Client: The target is a bacterial MerR family transcriptional regulator: MKVKIGELAKMTGCQVVTIRYYEKEGLLKRPERTERNYRLYGEEDMARLRFIRHCRQHGMSLDEIRTLLVYSDHPTGSCEWINALIRKHIEAVEQQIRDLEHLKAHLESLYHTCDGSREGGCGILKSLIDGGNCLYCQARQRRAGQEHP

The starting minibinder is: QSLDDYIYERQKEDLESFLRFLRDYANGRGDPDDEPADRAEIERFAKAFLRRVDSLRGKSPEEIRRQAFRLARRAELNPAFYDYLLQ

In silico complex, binder last:
């Protein structure tokens, strides 16, 4: 069953403008048209749109997604470039996990310093105001320095 | 390389392309084959989106970050694109 662009947007949670942009960029195939020139989309279009959105959420560029779609349609040649892309993405995610682990450790430390009723101010508030002793902040500062030596 | 830097480097040209796409519609240069209702919807989105982007000129970095986050969500762009707006 084929649907107009408004229903496709509803069913996928994607905006009309975004769907049309992806068509302009060649990621979605040009849709069939009714006699009154309405665009019609089928299940193949919906699946392709969901794939594009998932890739975008993982940080891929439109050019990278276009290349993946071509390879998916006609698997030829080596996929070593795809493996390299995925490895690079994994490394970036691993770094974010380490940053979150540092943040978690900091929050656990703050949690253990607050008694909830301390006069003169909350230890958690003081630590947040001081800013510079956070393990999370220090870890991010070290990586920024390494990327700009 | 942080995840934000990785995403920004891969998607920064997409943001510029998307803004150009919106500017074409806002200025009446949209696809002539669009259905009238669809063209009108895209034009409304484009004009509103571009007005908000333009209104960020001269605002504080905090206000820019807050507004850019909302704009990115509306356009289904990665929130890291607000670094582009701050430059």
């Amino acid at each position: 069953m084929k649907v107009k662009i408004g229903e496709l947007a509803k069913m996928t949670g994607c905006q009309v403008v975004t769907i049309r942009y992806y068509e302009k960029e060649g990621l979605l195939k040009r849709p069939e048209r009714t006699e009154r020139n309405y665009r019609l989309y089928g299940e193949e279009d919906m699946a392709r749109l969901r794939f594009i959105r998932h890739c975008r959420q993982h940080g891929m560029s439109l050019d990278e997604i276009r290349t993946l779609l071509v390879y998916s349609d006609h698997p030829t040649g080596s996929c070593e470039w795809i493996n390299a892309l995925i490895r690079k993405h994994i490394e970036a995610v691993e770094q974010q996990i380490r940053d979150l682990e540092h943040l978690k450790a900091h929050l656990e430390s703050l949690y253990h310093t607050c008694d909830g009723s301390r006069e003169g101010g909350c230890g958690i508030l003081k630590s947040l105001i001081d800013g510079g002793n956070c393990l999370y902040c220090q870890a991010r500062q070290r990586r920024a320095g390494q990327e700009h030596p | 390389q942080s995840l934000d830097d990785y995403i920004y480097e891969r998607q920064k040209e997409d943001l510029e392309s998307f803004l150009r796409f919106l500017r074409d519609y806002a200025n009446g240069r949209g696809d002539p084959d669009d259905e009238p209702a669809d063209r009108a919807e895209i034009e409304r989105f484009a004009k509103a989106f571009l007005r908000r982007v333009d209104s960020l000129r001269g605002k504080s970095p905090e206000e820019i970050r807050r507004q850019a986050f909302r704009l990115a969500r509306r356009a289904e762009l990665n929130p890291a694109f607000y670094d582009y707006l701050l430059q």

Consultant: Every structure and binding effect we discuss is a computational prediction, not a measurement.

Client: Would changing the binder's tyrosine 6 to glutamate tighten or loosen its grip?

Consultant: Neither, the predictions suggest, so the starting design remains our reference. In helix 1, Tyr6 rests against the target's Lys88, His89 and Ala92. Glutamate finds no steady partner, so that packing seems dispensable here.

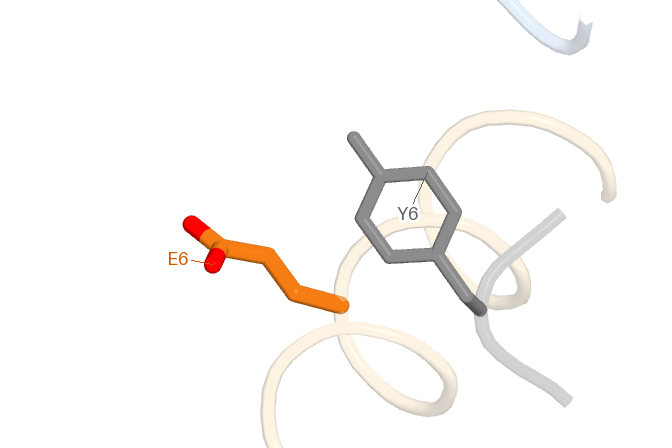
Tyrosine 6 (gray) to glutamate (orange), with the old binder overlaid on the new pose and no target residue (otherwise blue) close enough to draw. Here and below, any dashes link polar atoms that lie close in one sampled model; the description keeps to bonds found in a majority of the models.

Client: With serine 2 to asparagine, isoleucine 7 to threonine, alanine 75 to glutamate and glutamate 76 to leucine, would binding suffer?

Consultant: No, predicted binding holds steady. Position 76, in helix 3, trades a salt bridge with target Arg53 for packing against target Thr18, while position 7 still meets target Gly59.

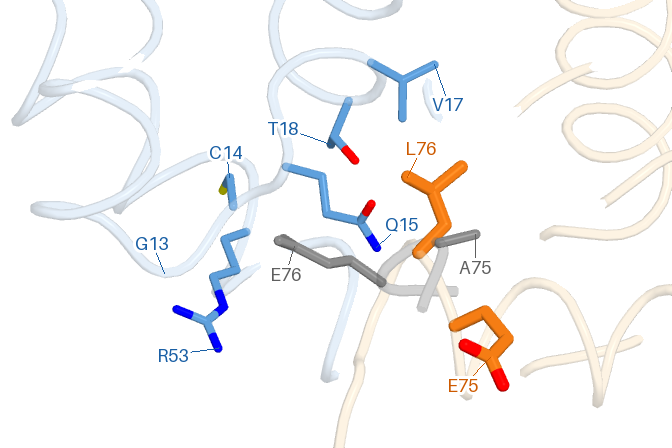
Glutamate 76 to leucine and alanine 75 to glutamate, near target Gln15, Thr18 and Arg53.

Client: Would the phenylalanine 18 to lysine variant lose grip?

Consultant: Yes, its predicted grip loosens. This helix 1 position still touches target Tyr21 but loses its backbone hydrogen bond to it, and the pose differs. Lysine's positive charge sits near target Arg56, which probably repels it.

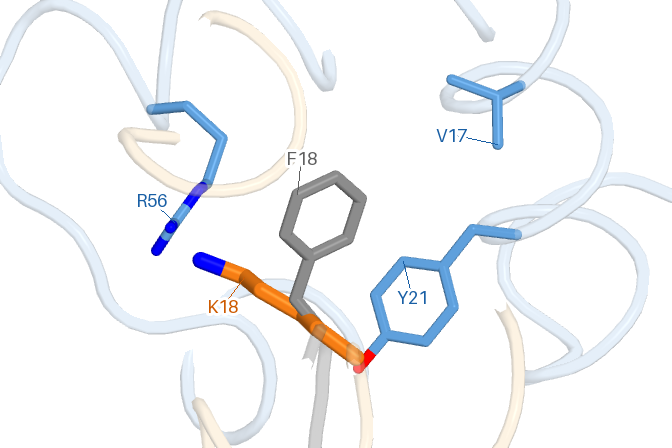
Phenylalanine 18 to lysine, with target Val17, Tyr21 and Arg56.

Client: Is binding gained or reduced with aspartate 14 to tyrosine?

Consultant: Reduced, as modelled. Asp14, in helix 1, forms a salt bridge with target Arg56 and a hydrogen bond to target Leu62's backbone. Tyrosine merely leans against both, and the pose shifts, suggesting this site suits a small carboxylate.

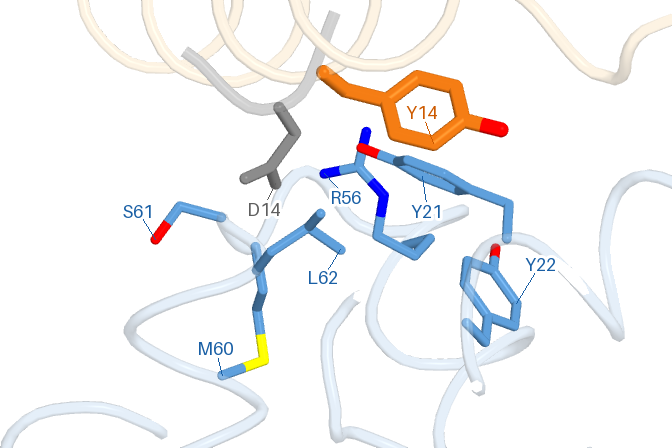
Aspartate 14 to tyrosine, with target Tyr21, Arg56 and Leu62.

Client: How would you rate glutamate 41 to serine?

Consultant: Very harmful to predicted binding. Glu41, in helix 2, lies against target Val16, whereas the shorter serine holds nothing steadily. The pose shifts and helix 1 loses packing against target Gly59, His89 and Ala92, so Glu41 may help seat the whole binder.

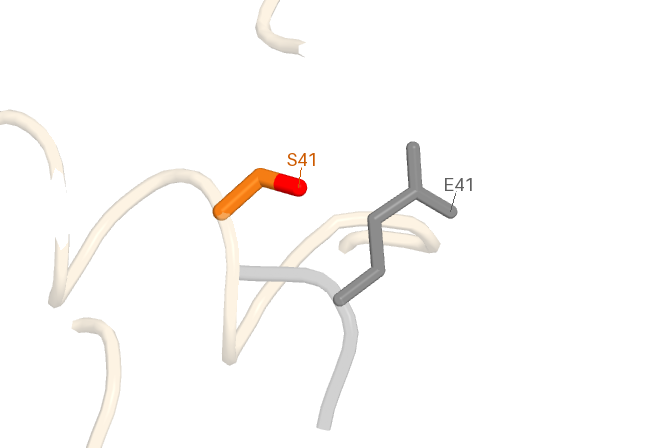
Glutamate 41 to serine, with the old binder overlaid on the new pose and no target residue in range.

Client: What affinity change is expected from arginine 10 to serine, glutamine 11 to asparagine, phenylalanine 21 to leucine and glutamate 35 to aspartate?

Consultant: None to speak of is predicted. Binder position 10 loses its salt bridge with target Glu64, but also sheds a positive charge near target Lys88. Leu21 keeps the target's Tyr21 and Lys24 while losing Arg20, and Asn11 hydrogen-bonds to target Arg56 and Gly59. Gains and losses may cancel.

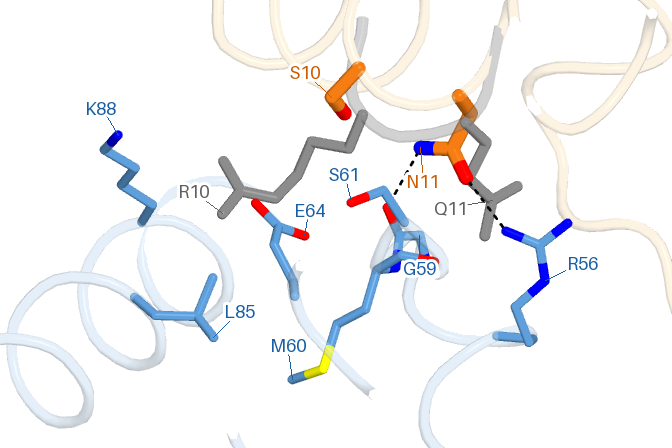
Glutamine 11 to asparagine and arginine 10 to serine, with target Arg56, Gly59, Glu64 and Lys88.

Client: Would aspartate 5 to tyrosine, serine 17 to aspartate, isoleucine 42 to aspartate and glutamate 76 to glutamine tighten or loosen the grip?

Consultant: Loosen it greatly, the predictions say. Ser17's hydrogen bonds to target Tyr21 and Glu25 disappear, as does Ile42's packing against target Val17, and the pose moves. Asp42's new salt bridges with target Arg20 and Arg39 apparently cannot compensate, though no single change can be blamed.

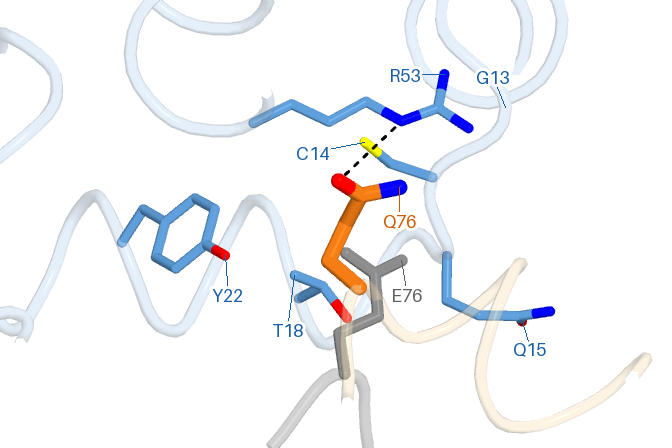
Glutamate 76 to glutamine, with target Thr18, Tyr22 and Arg53.

Client: If we changed tyrosine 6 to asparagine, would binding suffer?

Consultant: No, it is expected to hold steady. Like glutamate, asparagine gives up the ring's contacts with target Lys88, His89 and Ala92, again suggesting a tolerant position.

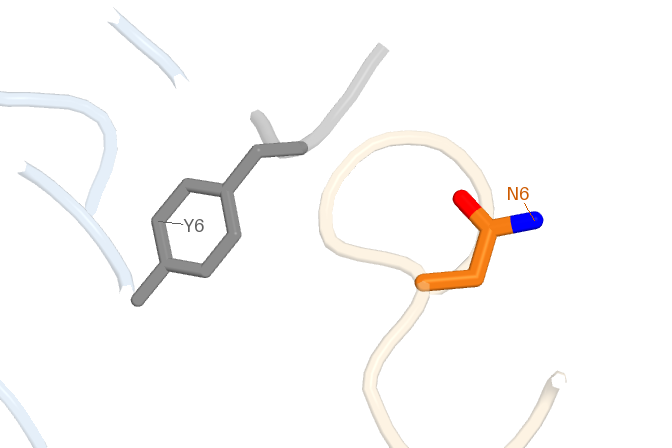
Tyrosine 6 to asparagine, with the old binder overlaid on the new pose and no target residue in range.

Client: Would the aspartate 34 to tryptophan variant lose grip?

Consultant: No, its predicted grip tightens, and it becomes the reference. This loop position exchanges salt bridges with target Arg20 and Arg39 for packing against target Arg20 and Glu23. Binder Asp31 and Asp33 gain bridges to target Arg30 and Arg39 respectively, so the loop may benefit from a broad ring while still pairing charges.

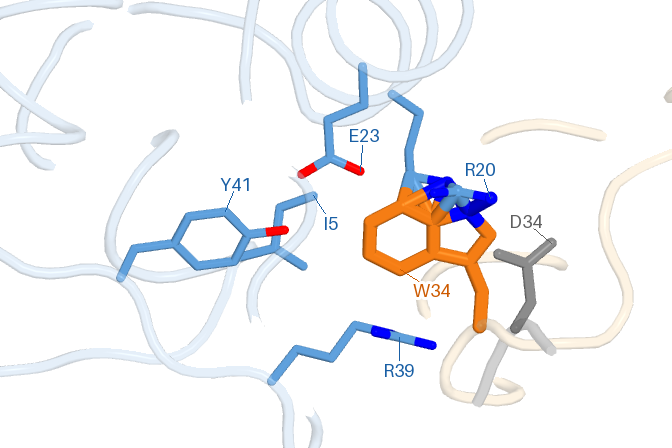
Aspartate 34 to tryptophan, with target Arg20, Glu23 and Arg39.

Client: On that reference, is binding gained or reduced with arginine 10 to serine?

Consultant: Sharply reduced, as computed. Arg10 pairs with target Glu64 and lies against target Leu85, while serine only grazes target Gly59 and Ser61. The earlier variant containing Ser10 may have been cushioned by its other changes, since binder Tyr6 there gains a hydrogen bond to Glu64.

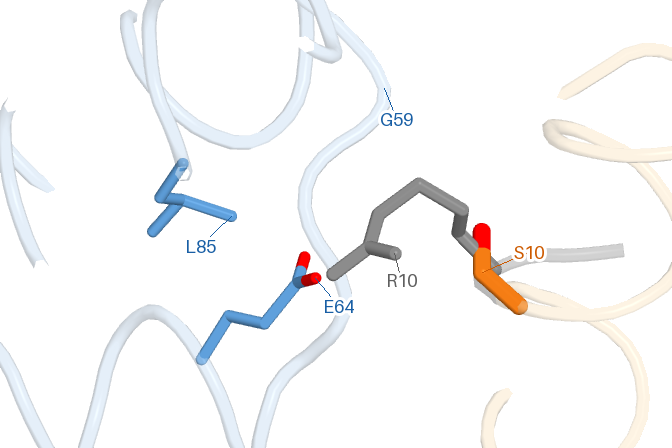
Arginine 10 to serine, with target Gly59, Glu64 and Leu85.

Client: How do you rate phenylalanine 21 to tyrosine, glutamate 41 to arginine, alanine 75 to phenylalanine and glutamate 76 to asparagine?

Consultant: Most likely very harmful, going by the predictions. Position 76 loses its hold on target Thr18, Tyr22, Arg53 and Arg56, and position 21 lets go of target Arg20. Neither Arg41 nor Phe75 finds a lasting partner, and the pose shifts.

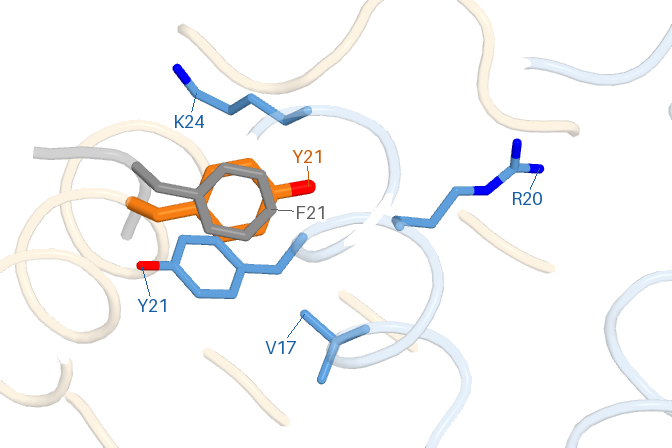
Phenylalanine 21 to tyrosine, with target Arg20, Tyr21 and Lys24.

Client: What is the expected affinity change for leucine 3 to tyrosine, tyrosine 6 to phenylalanine, isoleucine 7 to leucine and arginine 10 to asparagine?

Consultant: A predicted increase, making this the reference, with Trp34 retained. Tyr3 covers the target's Ala92, Val93 and Gln96, where leucine meets only Gln96. Asn10 replaces the salt bridge with hydrogen bonds to the target's Glu64, Lys88 and Gly59 backbone, while Phe6 and Leu7 preserve the existing packing. Broader coverage and a neutral amide between opposite charges may both help, but neither is isolated.

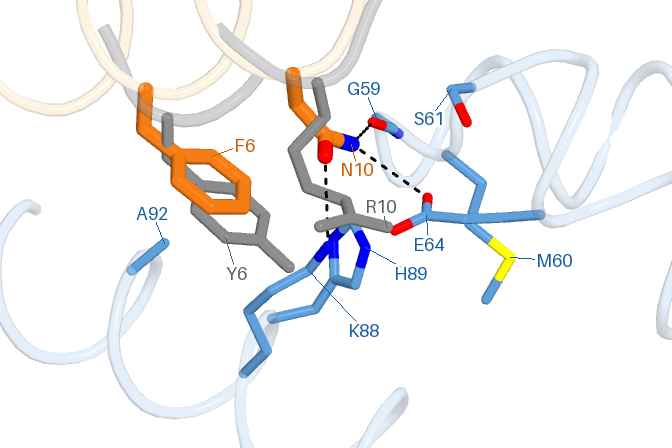
Arginine 10 to asparagine and tyrosine 6 to phenylalanine, with target Gly59, Glu64, Lys88 and His89.

Client: Would leucine 77 to phenylalanine tighten or loosen the grip?

Consultant: Loosen it, as modelled. Leu77, in helix 3, nestles against the target's Arg56 and Gln57. Phenylalanine keeps only Arg56, and binder Gln11 loses its hydrogen bond to that arginine, so the larger ring may fit poorly.

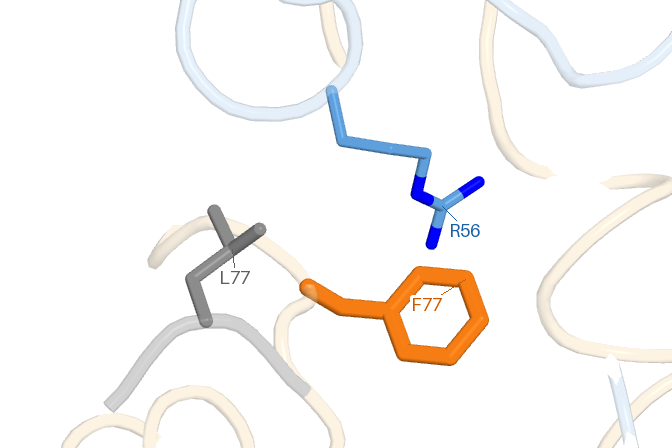
Leucine 77 to phenylalanine beside target Arg56, with the old binder overlaid on the new pose.

Client: Would binding suffer with serine 2 to threonine, tyrosine 3 to aspartate, phenylalanine 18 to isoleucine and arginine 73 to lysine?

Consultant: Yes, predicted binding suffers badly. In the reference, Tyr3 and Phe18 supply aromatic packing, and Arg73 hydrogen-bonds to the target backbone at Arg56 and Gln57. The variant cannot be placed reliably, so its contacts offer no explanation.

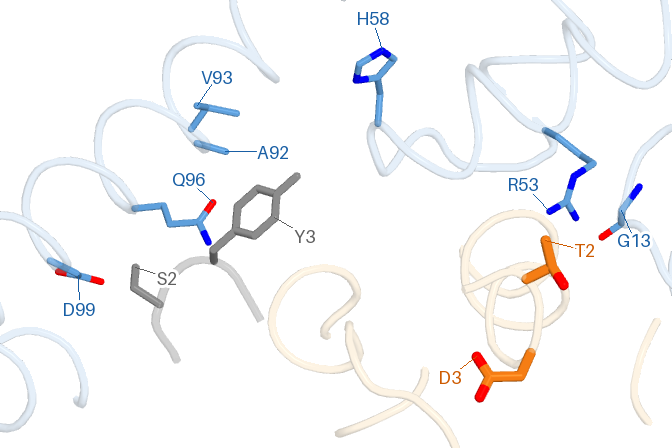
Tyrosine 3 to aspartate and serine 2 to threonine, overlaid on the reference pose near target Ala92, Val93 and Gln96.

Client: Would a variant with leucine 7 to arginine, phenylalanine 18 to tryptophan, glutamate 41 to aspartate and proline 79 to alanine lose grip?

Consultant: Yes, its computed grip loosens greatly. Arg7 still meets target Gly59, and Trp18 keeps target Tyr21 while adding Val17, but Asp41 loses target Val16. That echoes the serine result at 41, although the other changes may contribute.

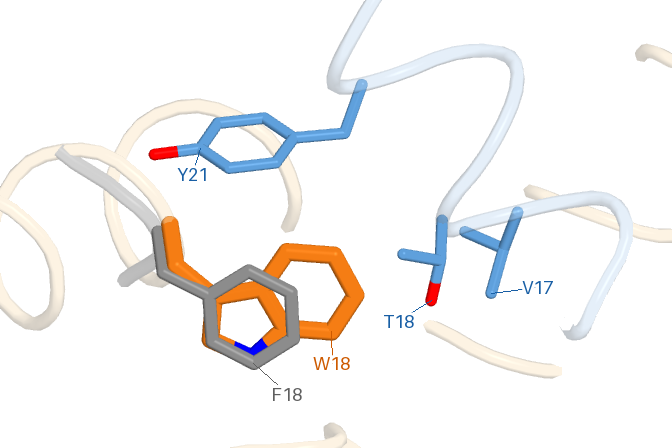
Phenylalanine 18 to tryptophan, with target Val17, Thr18 and Tyr21.

Client: Is binding gained or reduced with phenylalanine 6 to asparagine, phenylalanine 21 to leucine, phenylalanine 45 to tryptophan and arginine 73 to methionine?

Consultant: Greatly reduced, in the predictions. Three packing rings are replaced, including Phe45 against target Val17, and methionine cannot reproduce Arg73's hydrogen bonds. With no trustworthy pose, the cause stays uncertain.

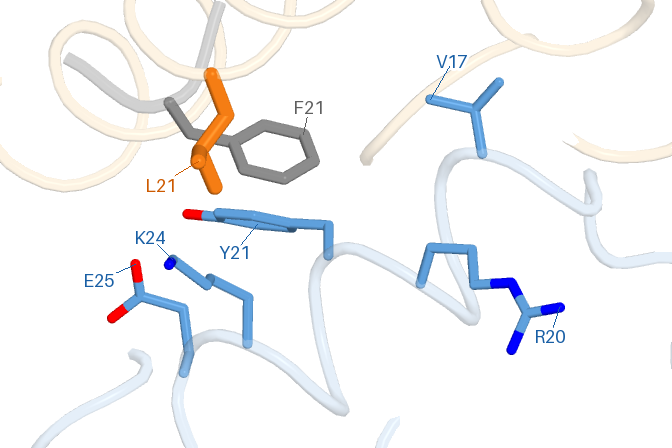
Phenylalanine 21 to leucine, with target Arg20, Tyr21 and Lys24.

Client: How would you rate tyrosine 3 to aspartate alone?

Consultant: Very harmful to predicted binding. The ring's contacts with target Ala92, Val93 and Gln96 vanish, the pose shifts, and binder Phe6, Leu7 and Asn10 lose contacts too. A short, charged side chain seems unable to anchor this end of helix 1.

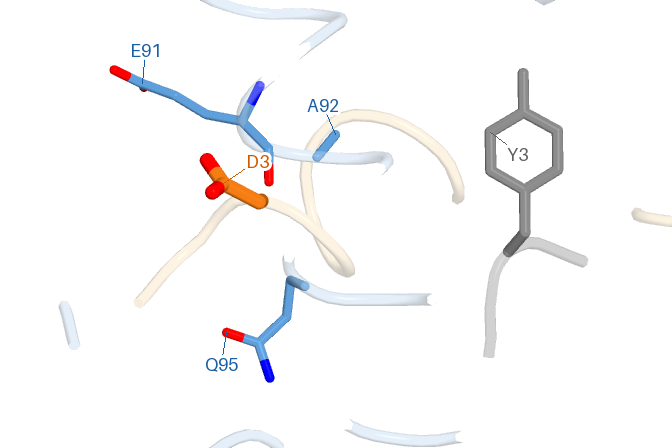
Tyrosine 3 to aspartate near target Glu91, Ala92 and Gln95, with the old binder overlaid on the new pose.

Client: What affinity change is expected from serine 17 to lysine, glutamate 35 to alanine, arginine 73 to lysine and glutamate 76 to aspartate?

Consultant: A predicted decrease. Binder positions 17 and 73 lose their hydrogen bonds, and position 35 its salt bridge with target Arg20. Asp76 pairs with target Arg53 instead of Arg56 and leaves target Tyr22. Any of these losses could matter.

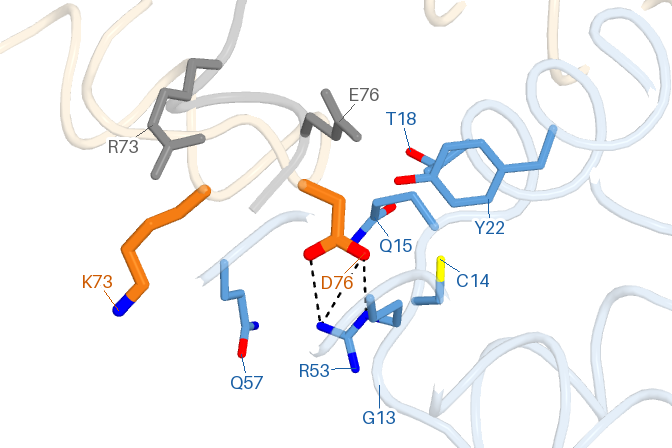
Glutamate 76 to aspartate and arginine 73 to lysine, with target Thr18, Tyr22, Arg53 and Gln57.

Client: Which design comes out best overall?

Consultant: The one combining aspartate 34 to tryptophan with leucine 3 to tyrosine, tyrosine 6 to phenylalanine, isoleucine 7 to leucine and arginine 10 to asparagine. Its predicted binding is far better than the starting design's, and its interface is confidently modelled. Its sequence is: QSYDDFLYENQKEDLESFLRFLRDYANGRGDPDWEPADRAEIERFAKAFLRRVDSLRGKSPEEIRRQAFRLARRAELNPAFYDYLLQ

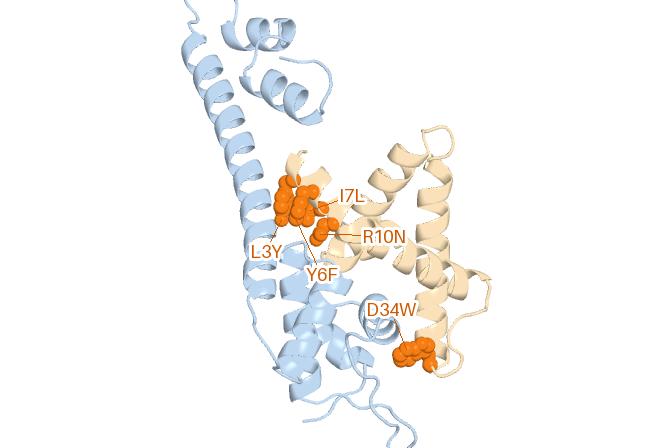
The final complex, with the target pale blue, the binder pale orange and side chains differing from the start as orange spheres.

Client: What does this target want from a binder?

Consultant: Along helix 1, the predictions favor a large packing residue at 3 against target Ala92, Val93 and Gln96, a partner for target Glu64 at 10, aspartate at 14 for target Arg56, and phenylalanine at 18 against target Tyr21. Position 6 looks forgiving, at least in the starting design.

Elsewhere they favor tryptophan at 34 amid acidic loop residues facing the target's arginines, glutamate at 41 reaching target Val16, and leucine at 77 beside target Arg56 and Gln57. They also support keeping the binder's polar Ser17, Arg73 and Glu76 and hydrophobic Phe21, Ile42 and Phe45, though only through combined changes, and some variants tolerate leucine at 21 or 76.

They disfavor aspartate at 3, serine alone at 10, tyrosine at 14, lysine at 18, shorter side chains at 41 and phenylalanine at 77.